Engineer: The target is a carrier domain-containing protein from Bacillales, possibly just one domain of it: MREKLLELVLKTIDEFNIAYQQKLPLEKGEETPLYGKDGVVDSLGLVSLIVMIEQAIEDEWEVSLILADERALSQKTSPFLNVSLLVNYINSLMDEEIPVWTDRSL

The starting minibinder is: SMEEKKAELVRELLKILVEMLEAAEETPASFDELAEKYLKKIRAKIKKILPGESEAEIQRILSNLRALMRGLVETGPSRYKEMFKALLAG

Folding the sequences together gives this model.
């Protein structure tokens, strides 16, 4: 399921780049910087992206996941720094919301 | 510099969005009424802070912000209010 989350997040960032005329460097995949010291988006860009991702998750899995948590911003390593950290954060939240989220038939 | 003016605009827009979210919590108003009021405030700020910005760019910015406003209100205004306040404090 993490792979499907990553695909959804990268697709959403591609849509964000088009809609907001942003240049998030998707060629970096999971290492794509988002918000913070090395980040490409400002605070308004971050919130816009978060709203888009929450909507994409609800469309795909019918879960109203809440990424907009100010306590996450205050963490020593913010999950909004890059794609890898964001996907890990979302994956952990989905694991709490859907009991079989990480269940793989592998 | 242009970078400083854009940073100033972002902060002012976040403040206006907090005001909108507080208003959405306090009184039931249609989304269209809420958006019209606060997009008018935002338009005024854009024209003040970036006076050379073209009308076409202003309309694109306002269109994107209207979509954001809808997402914020539909997800839950109290949640995003705290997120915005944290971003403004940092």
């Amino acid at each position: 399921m993490r792979e499907k989350l990553l695909e959804l997040v990268l697709k959403t960032i591609d849509e964000f780049n088009i809609a907001y005329q942003q240049k998030l460097p998707l060629e970096k995949g999971e290492e794509t910087p988002l918000y913070g010291k090395d980040g490409v988006v400002d605070s308004l860009g971050l919130v816009s992206l978060i709203v888009m991702i929450e909507q994409a998750i609800e469309d795909e899995w019918e879960v109203s996941l809440i990424l907009a948590d100010e306590r996450a911003l205050s963490q020593k390593t913010s999950p909004f720094l890059n794609v890898s950290l964001l996907v890990n954060y979302i994956n952990s939240l989905m694991d709490e919301e859907i009991p079989v989220w990480t269940d793989r038939s592998l | 510099s242009m970078e400083e003016k854009k940073a100033e605009l972002v902060r002012e827009l976040l403040k206006i969005l907090v005001e909108m979210l507080e208003a959405a919590e306090e009184t039931p108003a249609s989304f269209d009424e809420l958006a019209e009021k606060y997009l008018k405030k935002i338009r005024a700020k854009i024209k003040k802070i970036l006076p050379g910005e073209s009308e076409a760019e202003i309309q694109r910015i306002l269109s994107n912000l209207r979509a954001l406003m809808r997402g914020l209100v539909e997800t839950g205004p109290s949640r995003y209010k705290e997120m915005f306040k944290a971003l403004l404090a940092g």

Analyst: None of these binders has been made or assayed, so structures and outcomes alike are predictions.

Engineer: The first step is L87F, in binder helix 4, where leucine rests against the target's Y35, S43 and L73. What happens?

Analyst: It is predicted to be tolerated, without a gain, so the starting design remains the parent, the best so far. Phenylalanine keeps those partners and adds target V47, but binder L68 loses V47, which may even things out.

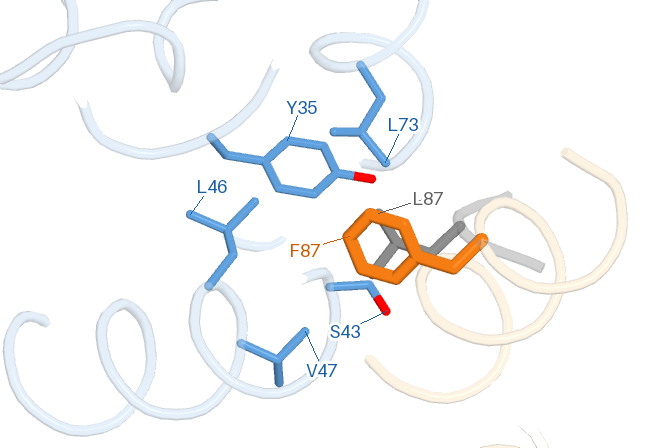
Binder mutation L87F, with the old side chain gray, the new one orange, and target Y35, S43, L46, V47 and L73 blue. The close-ups each come from a single predicted structure, whose polar contacts are dashed; only those that persist from model to model count as bonds in the text.

Engineer: What about L65I, in helix 3? That leucine touches target L44.

Analyst: The calculation is indifferent, and the parent stays. Isoleucine has no consistent target contact, suggesting that this one is dispensable.

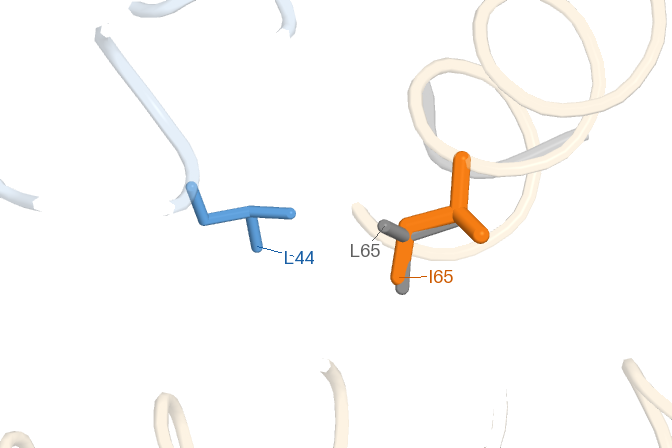
L65I beside target L44.

Engineer: Binder M83, in helix 4, meets target A68, L73 and F80. How does M83F fare?

Analyst: It is expected to enhance affinity and joins the parent. The ring retains those neighbors and reaches target V47, I50 and D69, probably filling this largely hydrophobic patch better than flexible methionine.

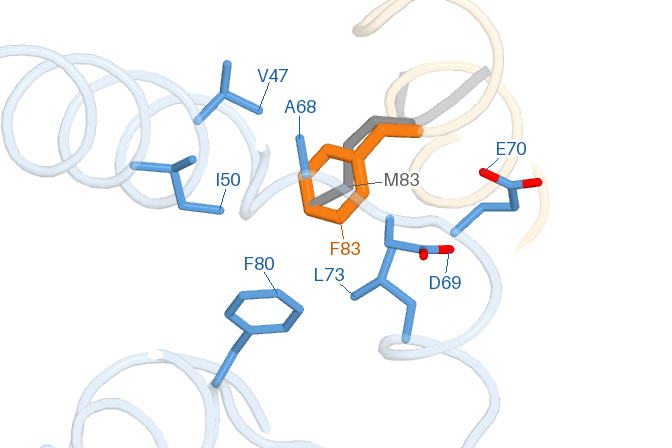
M83F among target V47, I50, A68, D69, L73 and F80.

Engineer: And L13I with N64V? L13, in helix 1, touches target L44. N64, in helix 3, lies against target Y20 and hydrogen-bonds to the backbone of target A19.

Analyst: The calculation disfavors the pair, so both are dropped. The L44 and Y20 contacts survive, but valine's side chain cannot make the hydrogen bond, and binder R60 loses its bond to target Q21. Those losses may be responsible, though the mutations' effects cannot be separated.

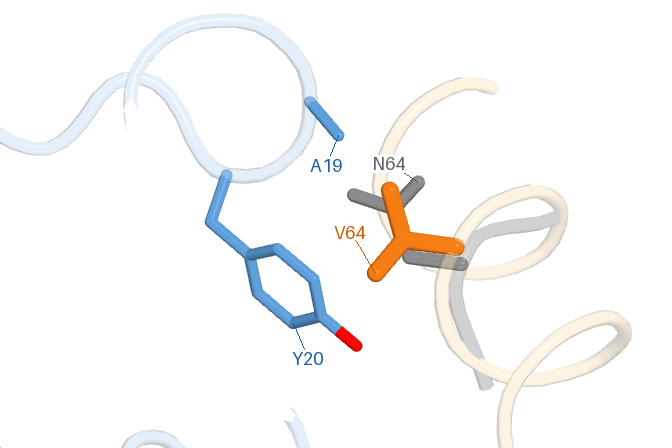
N64V beside target A19 and Y20.

Engineer: Binder Y80, in helix 4, contacts target V51 and A68 and hydrogen-bonds to target E54. What does Y80L do?

Analyst: It is predicted to be severely damaging and is discarded. No reliable bound arrangement emerges, so new contacts cannot be described. The interface may depend on a large aromatic ring here.

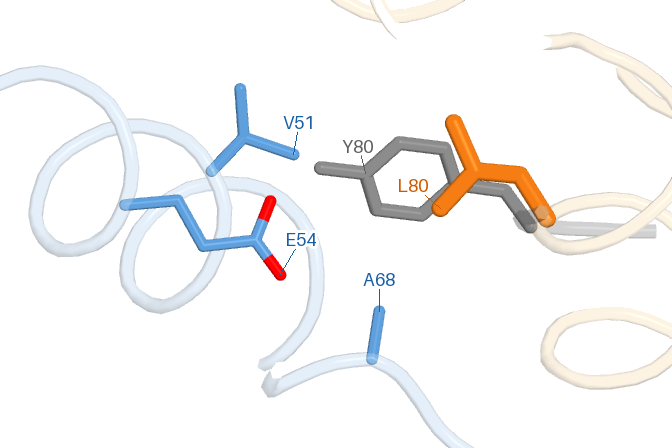
Y80L with target V51, E54 and A68.

Engineer: What about L87F on the current parent, where leucine still meets target Y35, S43 and L73?

Analyst: This time it is expected to reduce affinity, so leucine stays. The ring adds target L46 and V47. Binder F83 now also occupies space beside V47 and L73, so the two rings may crowd each other.

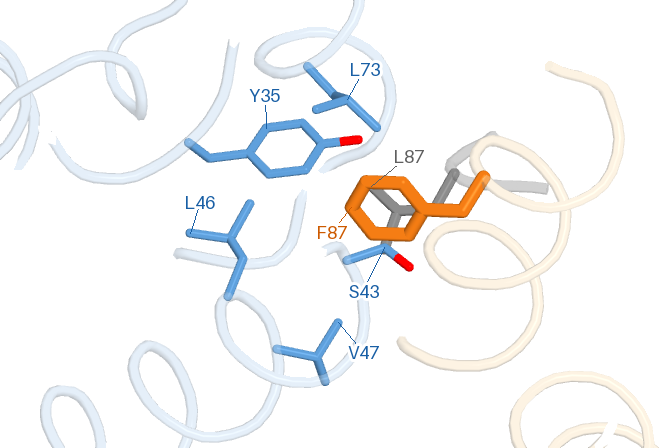
L87F among target Y35, S43, L46, V47 and L73.

Engineer: And Y80W, replacing the tyrosine that touches target V51 and A68 and bonds to E54?

Analyst: The calculation favors it, and it is carried forward. Tryptophan gives up the hydrogen bond but covers target V47, I50, V51 and A68, and that broader hydrophobic contact plausibly helps. Binder R79 gains a salt bridge to target E54. Binder V10 replaces binder L65 against target L44, while binder N64 loses its backbone bond.

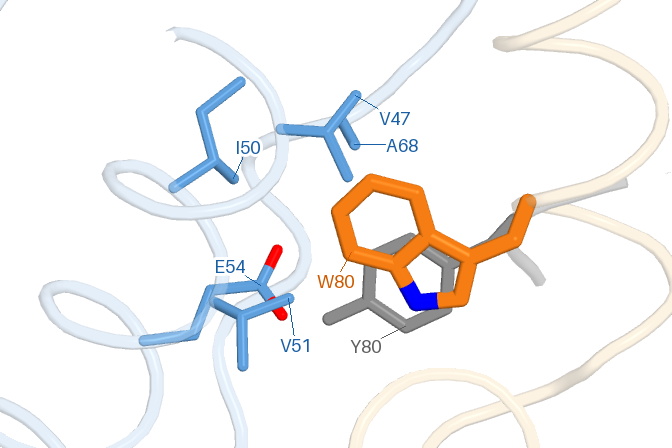
Y80W with target V47, I50, V51, E54 and A68.

Engineer: Binder E82, in helix 4, only grazes target E70. What comes of E82K?

Analyst: Lysine is predicted to be advantageous and enters the parent. It lies against E70. No salt bridge appears, but swapping a negative charge for a positive one beside glutamate probably relieves repulsion.

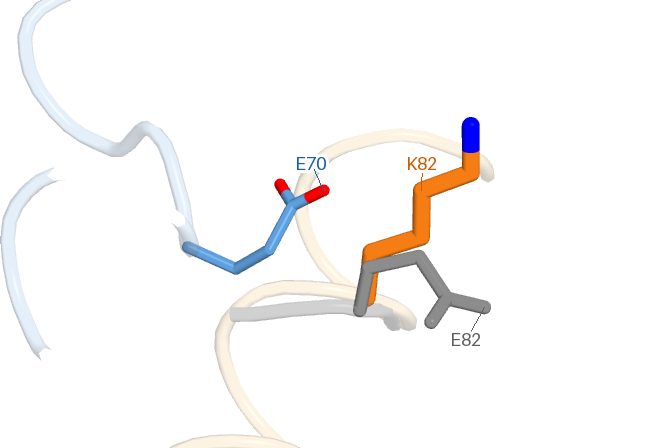
E82K beside target E70.

Engineer: The next step combines V10I and A86T. V10, in helix 1, touches target D42 and L44, and A86, in helix 4, touches target E70. The result?

Analyst: Together they are expected to reduce affinity, and neither is kept. Isoleucine holds the same partners, while threonine trades E70 for target L73. Either larger side chain could be an awkward fit.

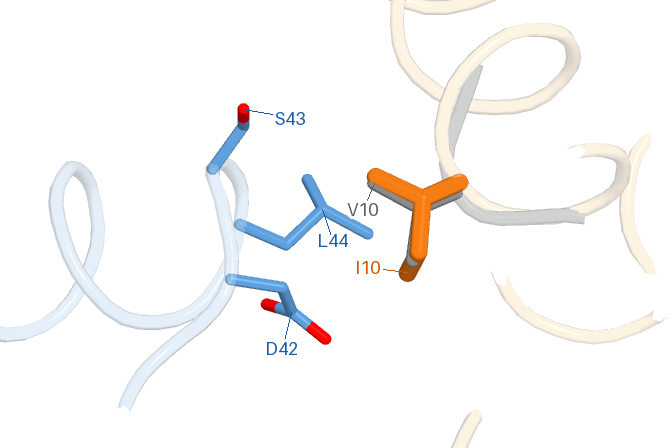
V10I near target D42, S43 and L44.

Engineer: What does the reversal W80Y give, with tryptophan covering target V47, I50, V51 and A68?

Analyst: It is disfavored by the calculation, so tryptophan remains. Tyrosine regains the E54 hydrogen bond but loses V47 and I50. Binder N64, L65 and L87 recover contacts as V10 leaves target L44, yet these shifts apparently cannot make up for the smaller ring.

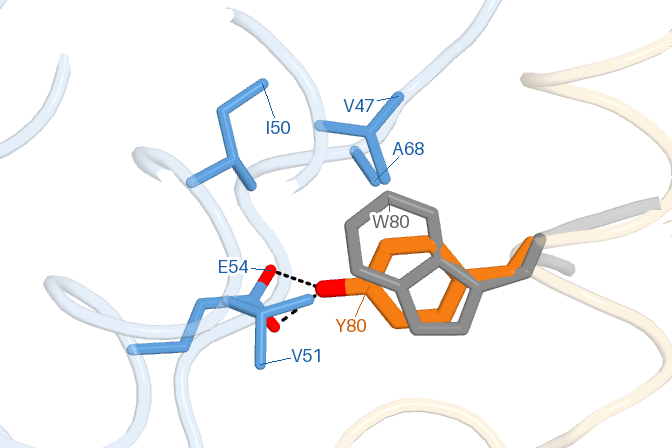
W80Y with target V47, I50, V51, E54 and A68.

Engineer: How about F84I with G90Q? F84, in helix 4, leans on target V47, and the binder's terminal G90 has no lasting contact.

Analyst: The pair is expected to enhance affinity, and both pass into the parent. Isoleucine only brushes V47, while glutamine hydrogen-bonds to target Y35. Binder N64, L65 and L87 regain target A19, S43 or L44 contacts, and binder V10 loses L44. The new hydrogen bond is a tempting explanation, but neither mutation can be credited alone.

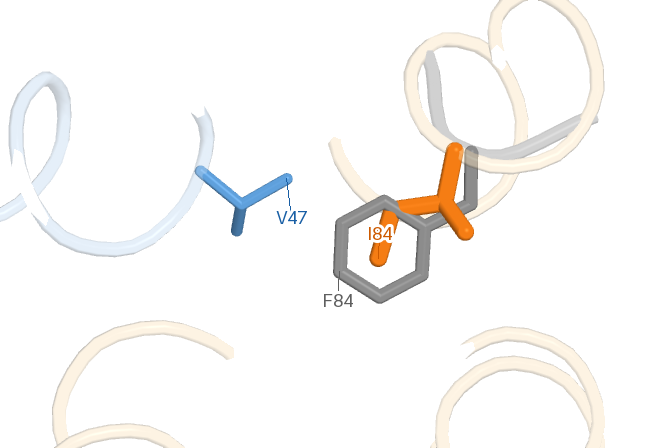
F84I beside target V47.

Engineer: And W80Y in this background, where tryptophan again spans target V47, I50, V51 and A68?

Analyst: It is again predicted to be damaging and is set aside. Tyrosine keeps all those partners and bonds to target E54, binder I84 settles against V47, and binder R60 loses its bond to target Q21. The contacts don't clearly explain the result, though tryptophan may fill the space more fully.

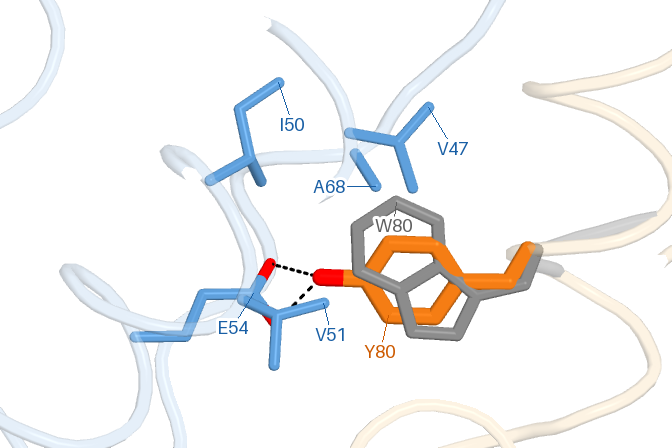
W80Y amid target V47, I50, V51, E54 and A68.

Engineer: Binder Q90 hydrogen-bonds to target Y35. What happens with Q90M?

Analyst: Predicted affinity is about the same, and glutamine stays. Methionine merely skims target Y35 and L73, so the hydrogen bond seems inessential and may not explain the earlier pair's gain.

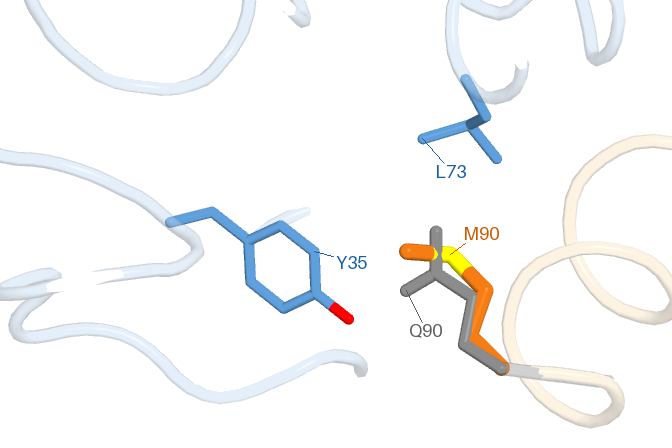
Q90M near target Y35 and L73.

Engineer: Binder T75, in helix 3, hardly reaches target E54. How does T75R do?

Analyst: The calculation finds it neutral, leaving the parent unchanged. Arginine forms salt bridges with target E54 and E58 and hydrogen-bonds to Q55 and the E54 backbone, while binder I84 gains target V47. The cost of immobilizing arginine and stripping away its water may offset these bonds.

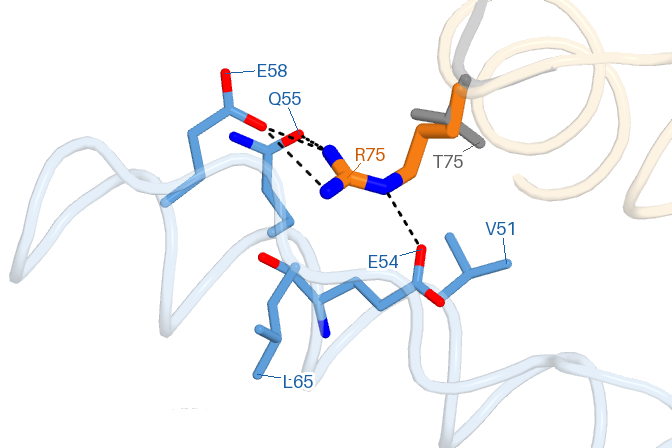
T75R with target V51, E54, Q55 and E58.

Engineer: And L87T, at the leucine facing target Y35, S43 and L73?

Analyst: Threonine is predicted to be tolerated but isn't adopted. It keeps S43 and L73 and loses Y35. Binder F83 picks up target L46 and binder I84 picks up target V47, perhaps compensating.

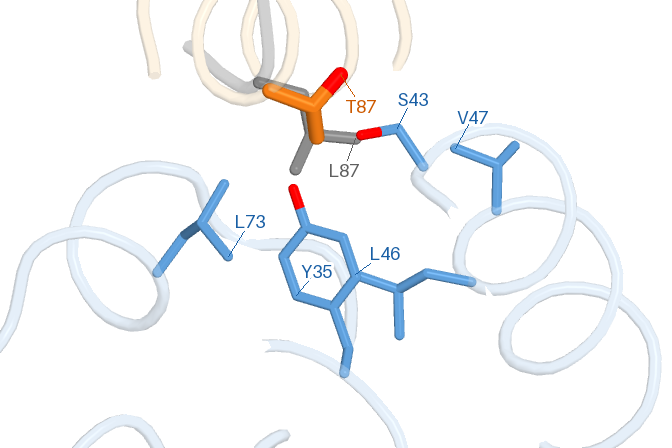
L87T among target Y35, S43, L46, V47 and L73.

Engineer: What does L13E do to the leucine lying against target L44?

Analyst: Little change in affinity is expected, so the parent stands. Glutamate still touches L44, presumably through its nonpolar stem. Binder N64 loses its bond to target A19, suggesting that bond is not critical.

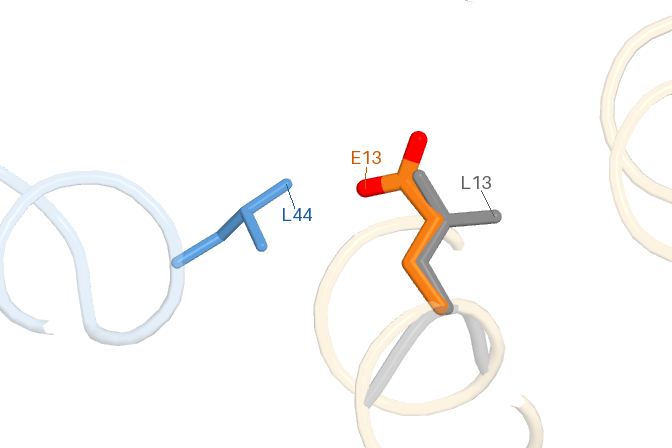
L13E beside target L44.

Engineer: Binder K82 rests on target E70. What about K82H?

Analyst: The calculation has no clear preference, and lysine is retained. Histidine makes only faint contact with E70, and binder I84 gains target V47. Removing the original glutamate may therefore matter more than supplying a positive charge.

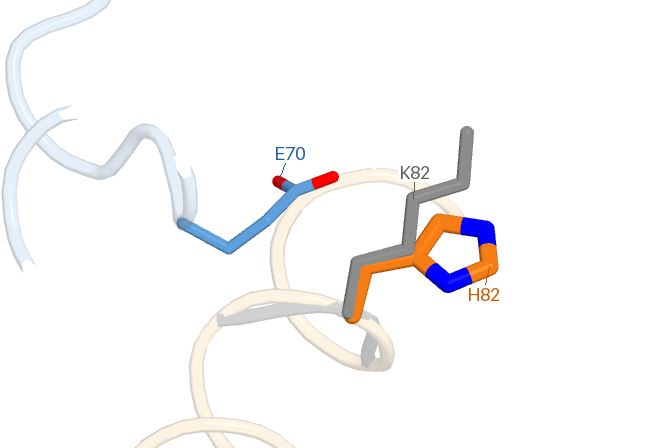
K82H beside target E70.

Engineer: And M20F in helix 1 with T27S in a loop? Neither original residue consistently touches the target.

Analyst: The pair is predicted to be tolerated, with no benefit, and isn't carried forward. Neither replacement engages the target, which probably explains the result, although binder L68 loses target S48.

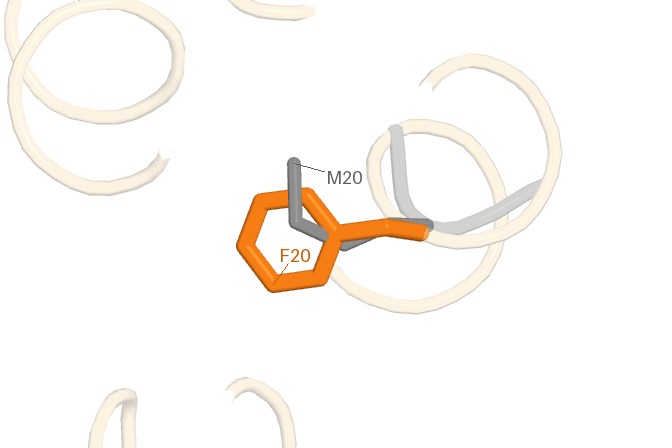
M20F, with no target residue near enough to draw.

Engineer: Which design is best overall?

Analyst: The one carrying Y80W, E82K, M83F, F84I and G90Q, which the calculation strongly favors over the start: SMEEKKAELVRELLKILVEMLEAAEETPASFDELAEKYLKKIRAKIKKILPGESEAEIQRILSNLRALMRGLVETGPSRWKKFIKALLAQ

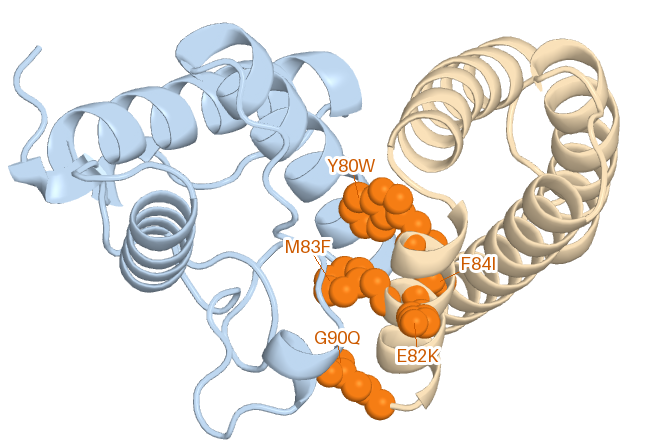
The final complex, with the target pale blue, the binder pale orange and side chains that differ from the start as orange spheres.

Engineer: What does this target want from a binder?

Analyst: The predictions favor large aromatics on binder helix 4: tryptophan at 80 and phenylalanine at 83, together covering target V47, I50, V51, A68, L73 and F80. Beside that hydrophobic patch, they prefer lysine or histidine to glutamate at binder 82, facing target E70. Binder R79 pairs with target E54, and binder R60 and N64 hydrogen-bond to target Q21 and A19. Binder I84 and Q90 are favored as a pair, though methionine serves about equally at 90.

The calculation argues against tyrosine and especially leucine at binder 80, phenylalanine at 87 once F83 is present, and the combinations L13I with N64V and V10I with A86T. Binder positions 13, 65 and 87 accept some variation, and extra polar bonds from 75 bring no predicted gain in affinity.